# Reshaping a minibinder for Haliotis actin-depolymerizing factor 5-like

Our target was actin-depolymerizing factor 5-like, from Haliotis.

Target sequence: MPITIKIEEECFQAHASQAAGNAQWTVYRITNDNRIVMESQKARCFSVEDTIGMAGDSINAKVKSLWHQLVHSLPDEDGRYVMFDYVKLQKDATWSRACSFVFWLPKEANPESKSIYTAGKDTFKAALNTS

Starting minibinder: EEVEEEEGLSIEVEYEYRPKSGKKGYVPLEITFNVSVSKKKKDEAAERLYRIQLRIAELLDELQ

Every structure and outcome here was computed, and none was confirmed by experiment.

## 1. E14D and E62R

Carrying E14D and E62R, the modelled complex appeared about as stable as the running best, our starting design. The binder's Glu14 had formed salt bridges with target Lys121 and Lys125, whereas the shorter aspartate only grazed Lys121. Position 62 made no lasting contact either way. Those bridges seemed dispensable, but neither swap was kept.

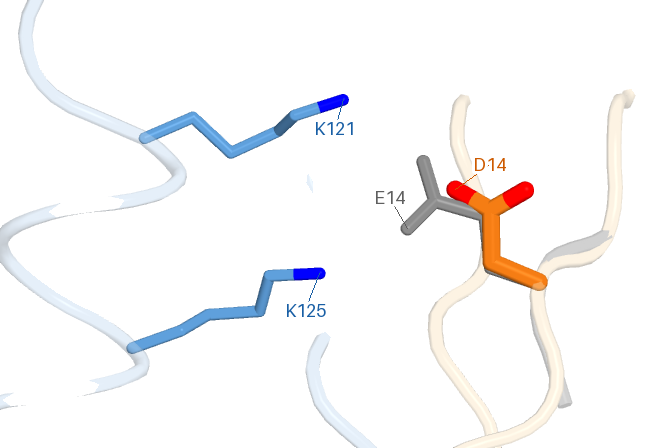
E14D beside target Lys121 and Lys125, with the old side chain gray, the new one orange and target residues blue. In every panel, a dashed line is a polar contact in that particular model; the text counts only contacts that most of the models share.

## 2. P28L and Q53L

For P28L and Q53L, the prediction was severely impaired binding. In the binder's helix, Leu53 still lay against target Trp67 and Tyr86 but lost glutamine's hydrogen bond to Trp67. Loop position 28 stayed off the target. Either the lost bond or a loop loosened by removing proline might have contributed.

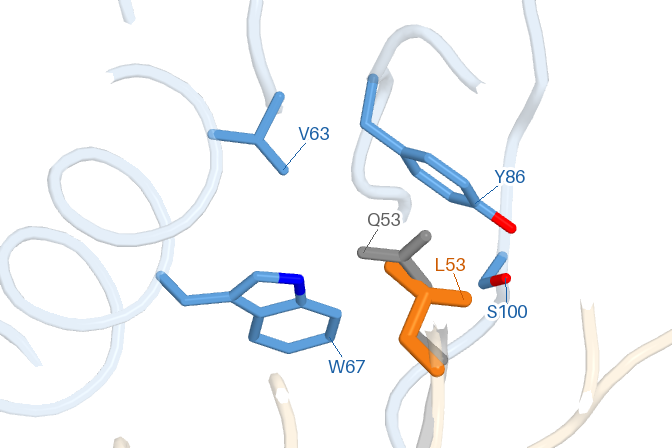
Q53L among target Val63, Trp67, Tyr86 and Ser100.

## 3. A57N and D61N

Relative to the running best, A57N and D61N were predicted to favor complex formation. Where the binder's Ala57 had only brushed target Lys88, asparagine rested against it and hydrogen-bonded to the backbone of Leu89. One helical turn along, binder Asn61 gave up aspartate's salt bridge to target Lys88, but also bonded to that backbone and touched Gln90 and Lys91. Neutral amides may suit this exposed stretch of backbone. Both swaps were carried forward.

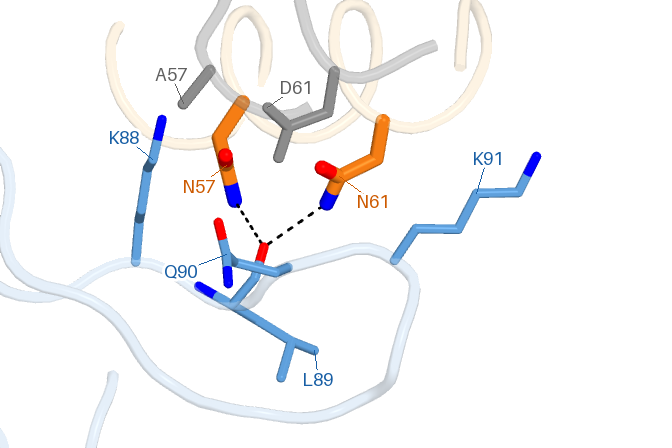
A57N and D61N alongside target Lys88, Leu89, Gln90 and Lys91.

## 4. G25E, V37F and K39Y

After G25E, V37F and K39Y, the binder was expected to bind far more loosely. Its Val37 had touched target Trp104 and paired backbones with Lys107; phenylalanine did neither. Binder Tyr39 lost lysine's salt bridge to target Glu77, position 25 remained unengaged, and the pose shifted. Extra bulk on the strand and lost charge beside an acidic loop were both plausible causes.

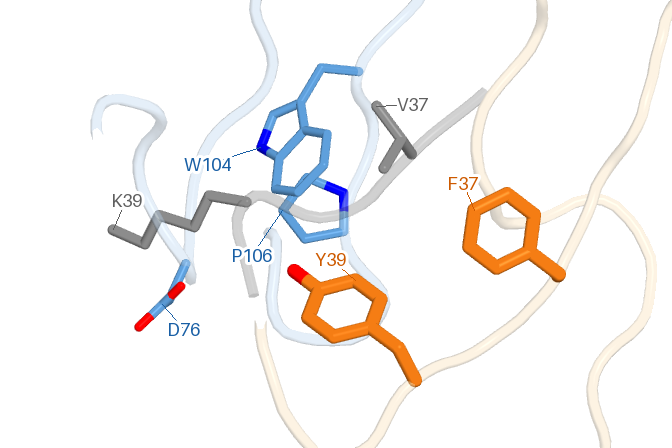
V37F and K39Y near target Asp76, Trp104 and Pro106, with the old binder laid onto the new pose.

## 5. L29F, N34D and Q53A

Introduced into the running best, L29F, N34D and Q53A produced no net change in predicted binding and were not kept. Binder Phe29 added contacts with target Cys99 and Asn129, and binder Asp34 turned a hydrogen bond to target Lys121 into a salt bridge. Notice that the binder's Ala53 lost target Trp67 altogether. That contact was apparently either dispensable or offset by the gains.

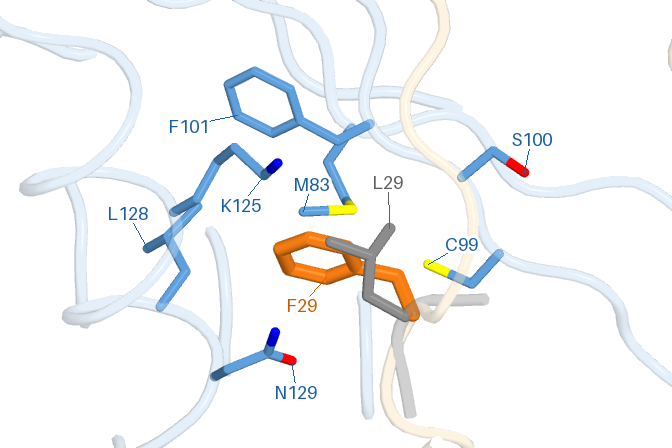
L29F among target residues including Met83, Cys99, Phe101, Lys125 and Asn129.

## 6. V35S and L49H

With V35S and L49H, the computed complex appeared far less stable than the running best. The binder's Val35 had paired backbones with target Phe103 and Leu105 while leaning on Trp104, and its Leu49 had met target Trp67. The variant could not be placed reliably, so we could only infer that polar side chains made poor partners for one or both tryptophans.

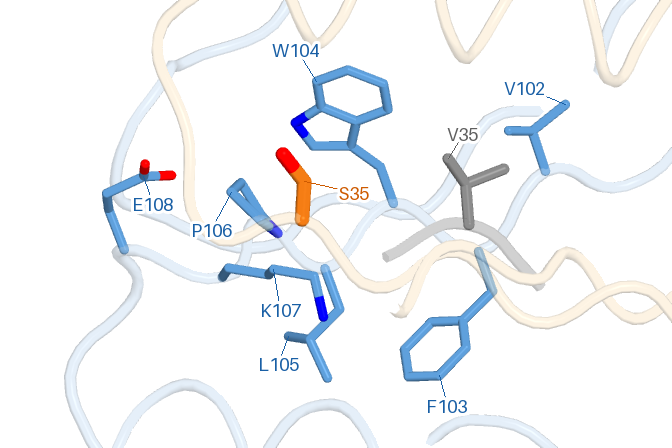
V35S near target Phe103, Trp104 and Leu105, with the variant laid onto the earlier design's pose.

## 7. K23T, N34M and V35S

The prediction for K23T, N34M and V35S was badly impaired binding. The binder's strand slid: position 34 moved from target Phe103 to Leu105, and Ser35 now paired with target Lys107. Position 23 had no stable contact before or after. V35S had now featured in two large losses, suggesting that valine held the strand in register, though it was never swapped alone.

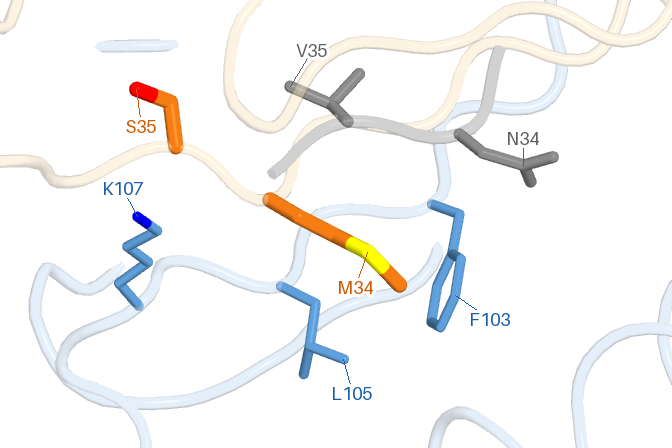
N34M and V35S with target Phe103, Leu105 and Lys107, the old binder laid onto the new pose.

## 8. E14D and Y50F

Compared with the running best, E14D and Y50F seemed to leave modelled complex formation unaffected, and neither was kept. Binder Asp14 retained the bridge to target Lys121. On the binder's helix, Phe50 met target Asn60, Val63, Lys64 and Trp67 just as tyrosine had, so the hydroxyl probably added little.

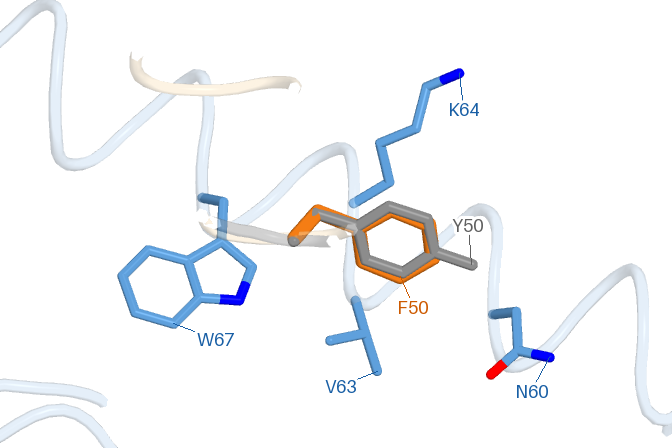
Y50F against target Asn60, Val63, Lys64 and Trp67.

## 9. K39R, Q53Y and N57L

After K39R, Q53Y and N57L, predicted binding was looser. The binder's Arg39 preserved lysine's contacts, which points us toward the helix. There, Tyr53 lost the hydrogen bond to target Trp67, and Leu57 lost the one to target Leu89. Both gained nonpolar contact, and a binder loop picked up bonds to target Arg97, apparently without making up the difference.

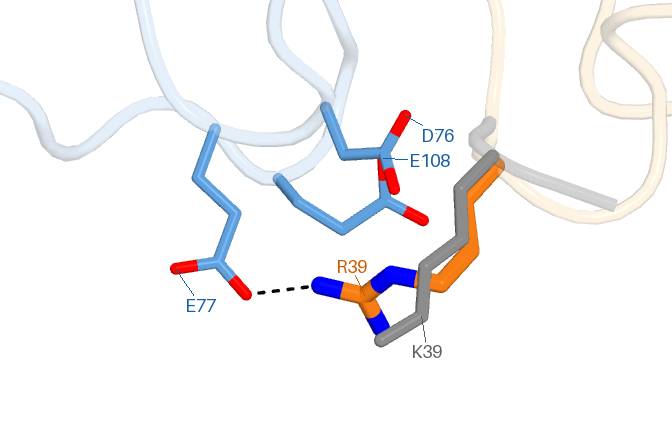
K39R beside target Asp76, Glu77 and Glu108.

## 10. I31L and Q64E

Added to the running best, I31L and Q64E made no net difference to computed binding and were dropped. Binder Leu31 kept the backbone pairing with target Phe101 and added a bond to Ser100. The binder's terminal Glu64 still touched target Lys91, though without the earlier hydrogen bond. Preserving the strand pairing may explain this tolerance.

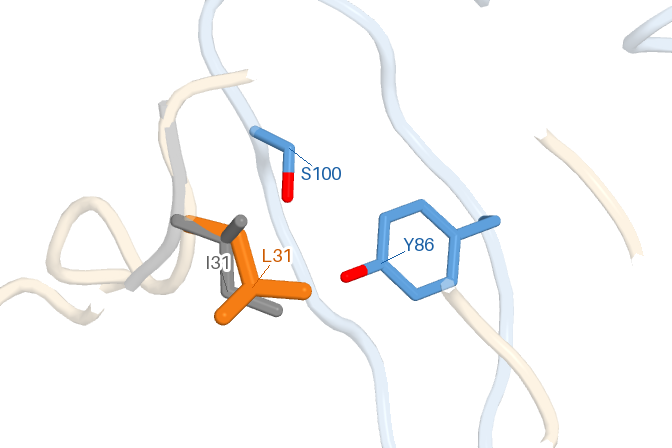
I31L near target Tyr86 and Ser100.

## 11. L29H and N57Y

Carrying L29H and N57Y, the predicted complex looked as stable as the running best, which stayed in place. Binder His29 kept leucine's partners and added hydrogen bonding to target Asn129. Binder Tyr57 exchanged the bond to target Leu89 for one to Tyr86 and also reached Ala98. Here, extra contacts brought no evident benefit.

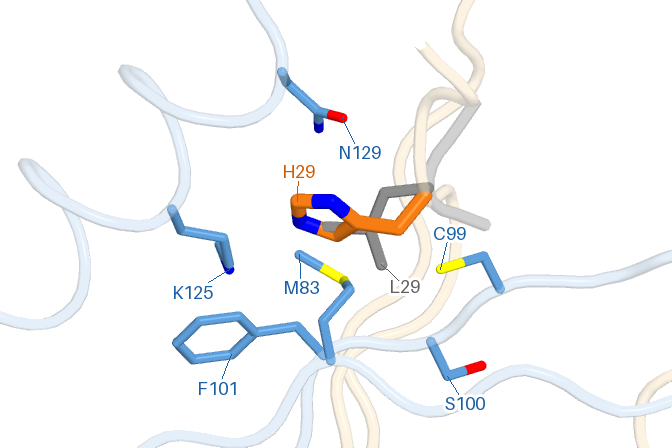
L29H among target residues including Met83, Ser100, Phe101, Lys125 and Asn129.

## 12. E14N, L29Y and F33K

For E14N, L29Y and F33K, modelled binding was greatly impaired. The binder's Phe33 had nestled against target Trp67 and Ser100 while pairing backbones with Phe101 and Phe103. In the shifted pose, binder Lys33 and Tyr29 had no lasting contacts, and Asn14 lacked the old salt bridges. A charge at the largely nonpolar site of position 33 was the likeliest culprit, since other swaps at 14 and 29 had been tolerated.

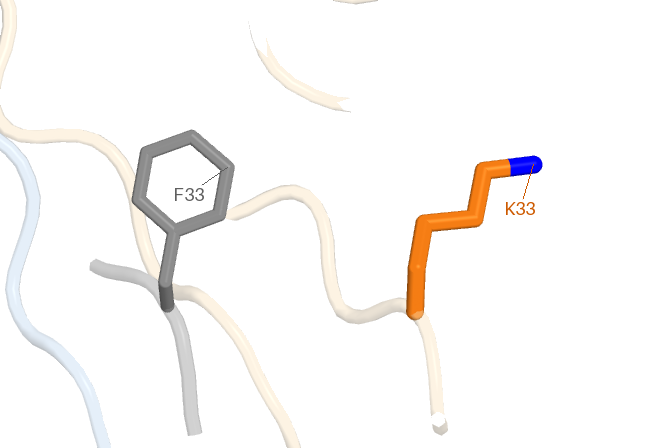
F33K with the old binder laid onto the new pose and no target residue close enough to draw.

## 13. S10R, E16Y and V27D

Relative to the running best, S10R, E16Y and V27D seemed to favor complex formation in the prediction. The binder's Val27 had sat idle in a loop, but aspartate formed a salt bridge with target Lys88, a hydrogen bond to Ser96 and a backbone pairing with Arg97. Next door, binder Tyr26 gained target Ala19 and Asp85. Positions 10 and 16 remained unengaged, so anchoring the loop was the natural explanation, although V27D was never isolated. All three swaps were carried forward.

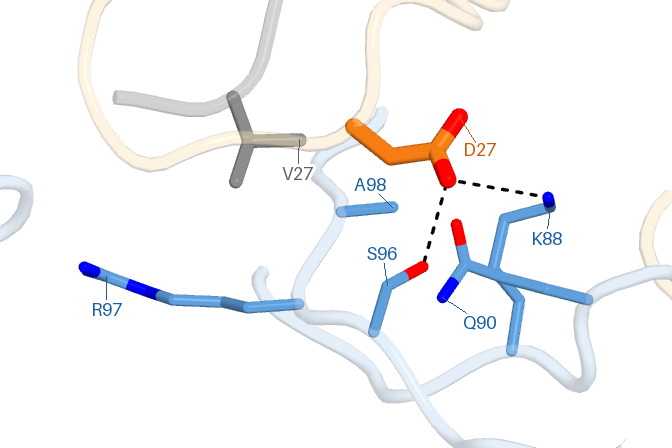
V27D with target Lys88, Gln90, Ser96, Arg97 and Ala98, the old binder laid onto the new pose.

## 14. L29I, E30N and Q53R

After L29I, E30N and Q53R, the binder was expected to hold on more loosely. Its Arg53 traded hydrogen bonds with target Trp67 and Ser100 for one with Tyr86, and sat near the positive Lys88, possibly repelling it. Binder Ile29 and Asn30 made no persistent contact, and binder Tyr26 lost its bonds to target Asp85 and Arg97.

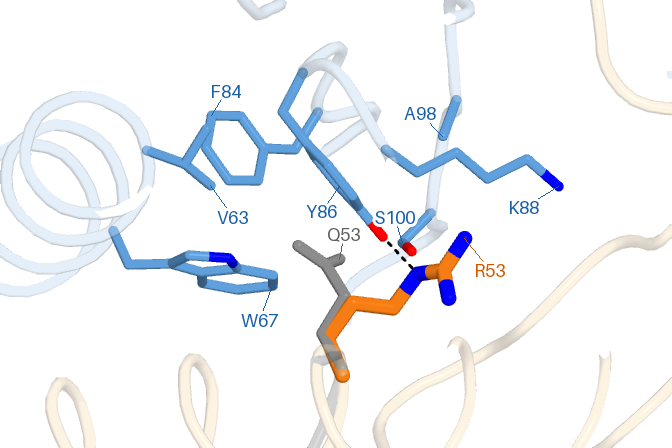
Q53R among target residues including Trp67, Tyr86, Lys88 and Ser100.

## 15. F33L, K42D and N57L

Introduced into the running best, F33L, K42D and N57L produced a large loss in predicted binding. No reliable pose emerged, leaving us only the old contacts. The binder's Lys42 had bridged to target Asp76 and bonded to the backbones of Val71 and Leu74, a setting ill suited to aspartate. Losing the binder's Phe33 ring may also have hurt, as might altering position 57 beside target Lys88.

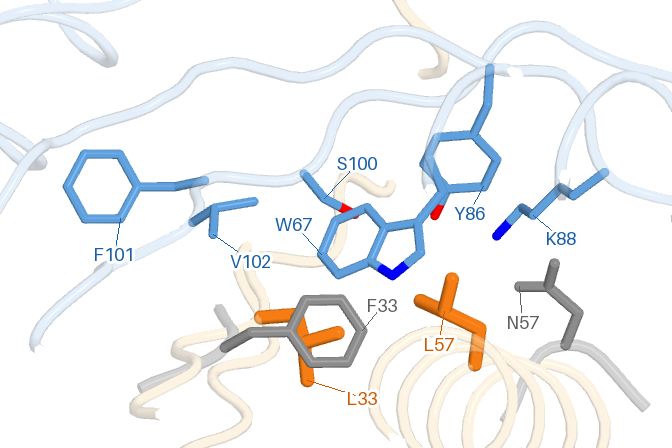
F33L and N57L with target residues including Trp67, Tyr86, Lys88 and Ser100.

## 16. Y50L, N57P and E58R

With Y50L, N57P and E58R, the modelled complex appeared much less stable than the running best. Binder Leu50 kept target Val63 and Lys64 but no longer reached Asn60 or Trp67. Binder Pro57 still touched target Lys88, yet proline may have distorted the helix, since binder Gln53 and Asn61 both lost contacts. Position 58 stayed out of the interface.

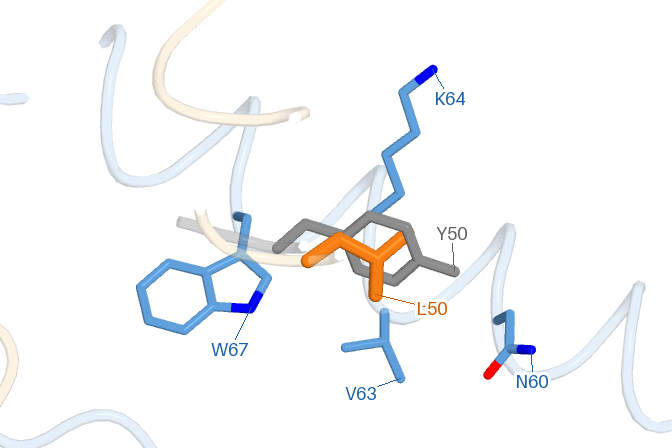
Y50L beside target Asn60, Val63, Lys64 and Trp67.

## 17. L9T, E47F and Q53D

The computed result for L9T, E47F and Q53D was sharply impaired binding. Binder Leu9 had only skimmed target Lys107, whereas binder Glu47 had formed a salt bridge with target Lys64 that phenylalanine cannot make. Position 53 would have brought a negative charge beside target Trp67 and Tyr86. With no trustworthy pose, the cause remained open.

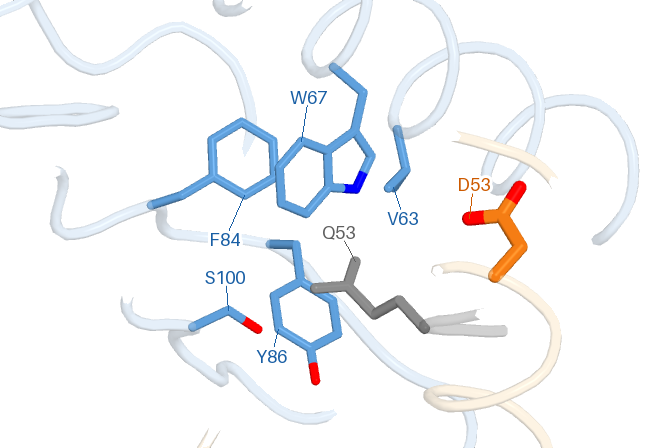
Q53D near target Trp67, Tyr86 and Ser100, with the variant laid onto the earlier design's pose.

## What this target wants

The overall best was variant 13, which carried S10R, E16Y, V27D, A57N and D61N and was predicted to bind better than the start.

Final sequence: EEVEEEEGLRIEVEYYYRPKSGKKGYDPLEITFNVSVSKKKKDEAAERLYRIQLRINELLNELQ

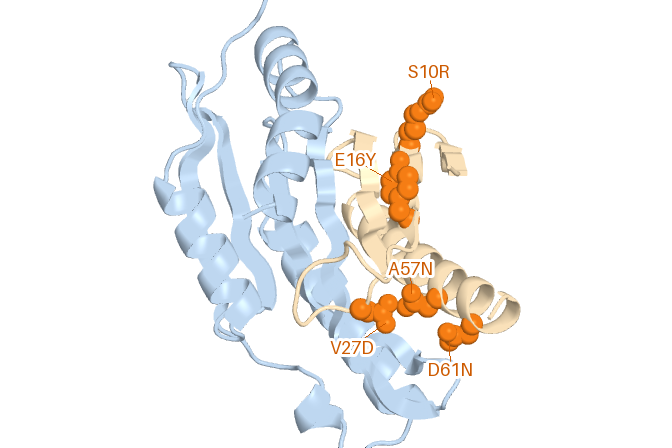
The whole final complex, with the target pale blue, the binder pale orange and side chains that differ from the start as orange spheres.

So what should we take away, remembering that swaps always came in groups? The predictions favored a binder strand, positions 31 to 37, paired along target Phe101 to Lys107. It worked best with an aromatic ring at 33 against target Trp67, and compact valines at 35 and 37 against target Trp104.

They also favored positive side chains at binder positions 39 and 42 facing the target's acidic loop, an aromatic ring at 50, and retaining Glu47, Leu49 and Gln53. The gains came with polar groups around target Lys88: aspartate at binder position 27 and asparagines at 57 and 61. Binder positions 14, 29, 31 and 64 tolerated some variation.

The predictions argued against variants with polar residues at binder positions 33, 35 or 49, bulk at 37, reversed charge at 42, a charge or large hydrophobic group at 53, or proline within the helix.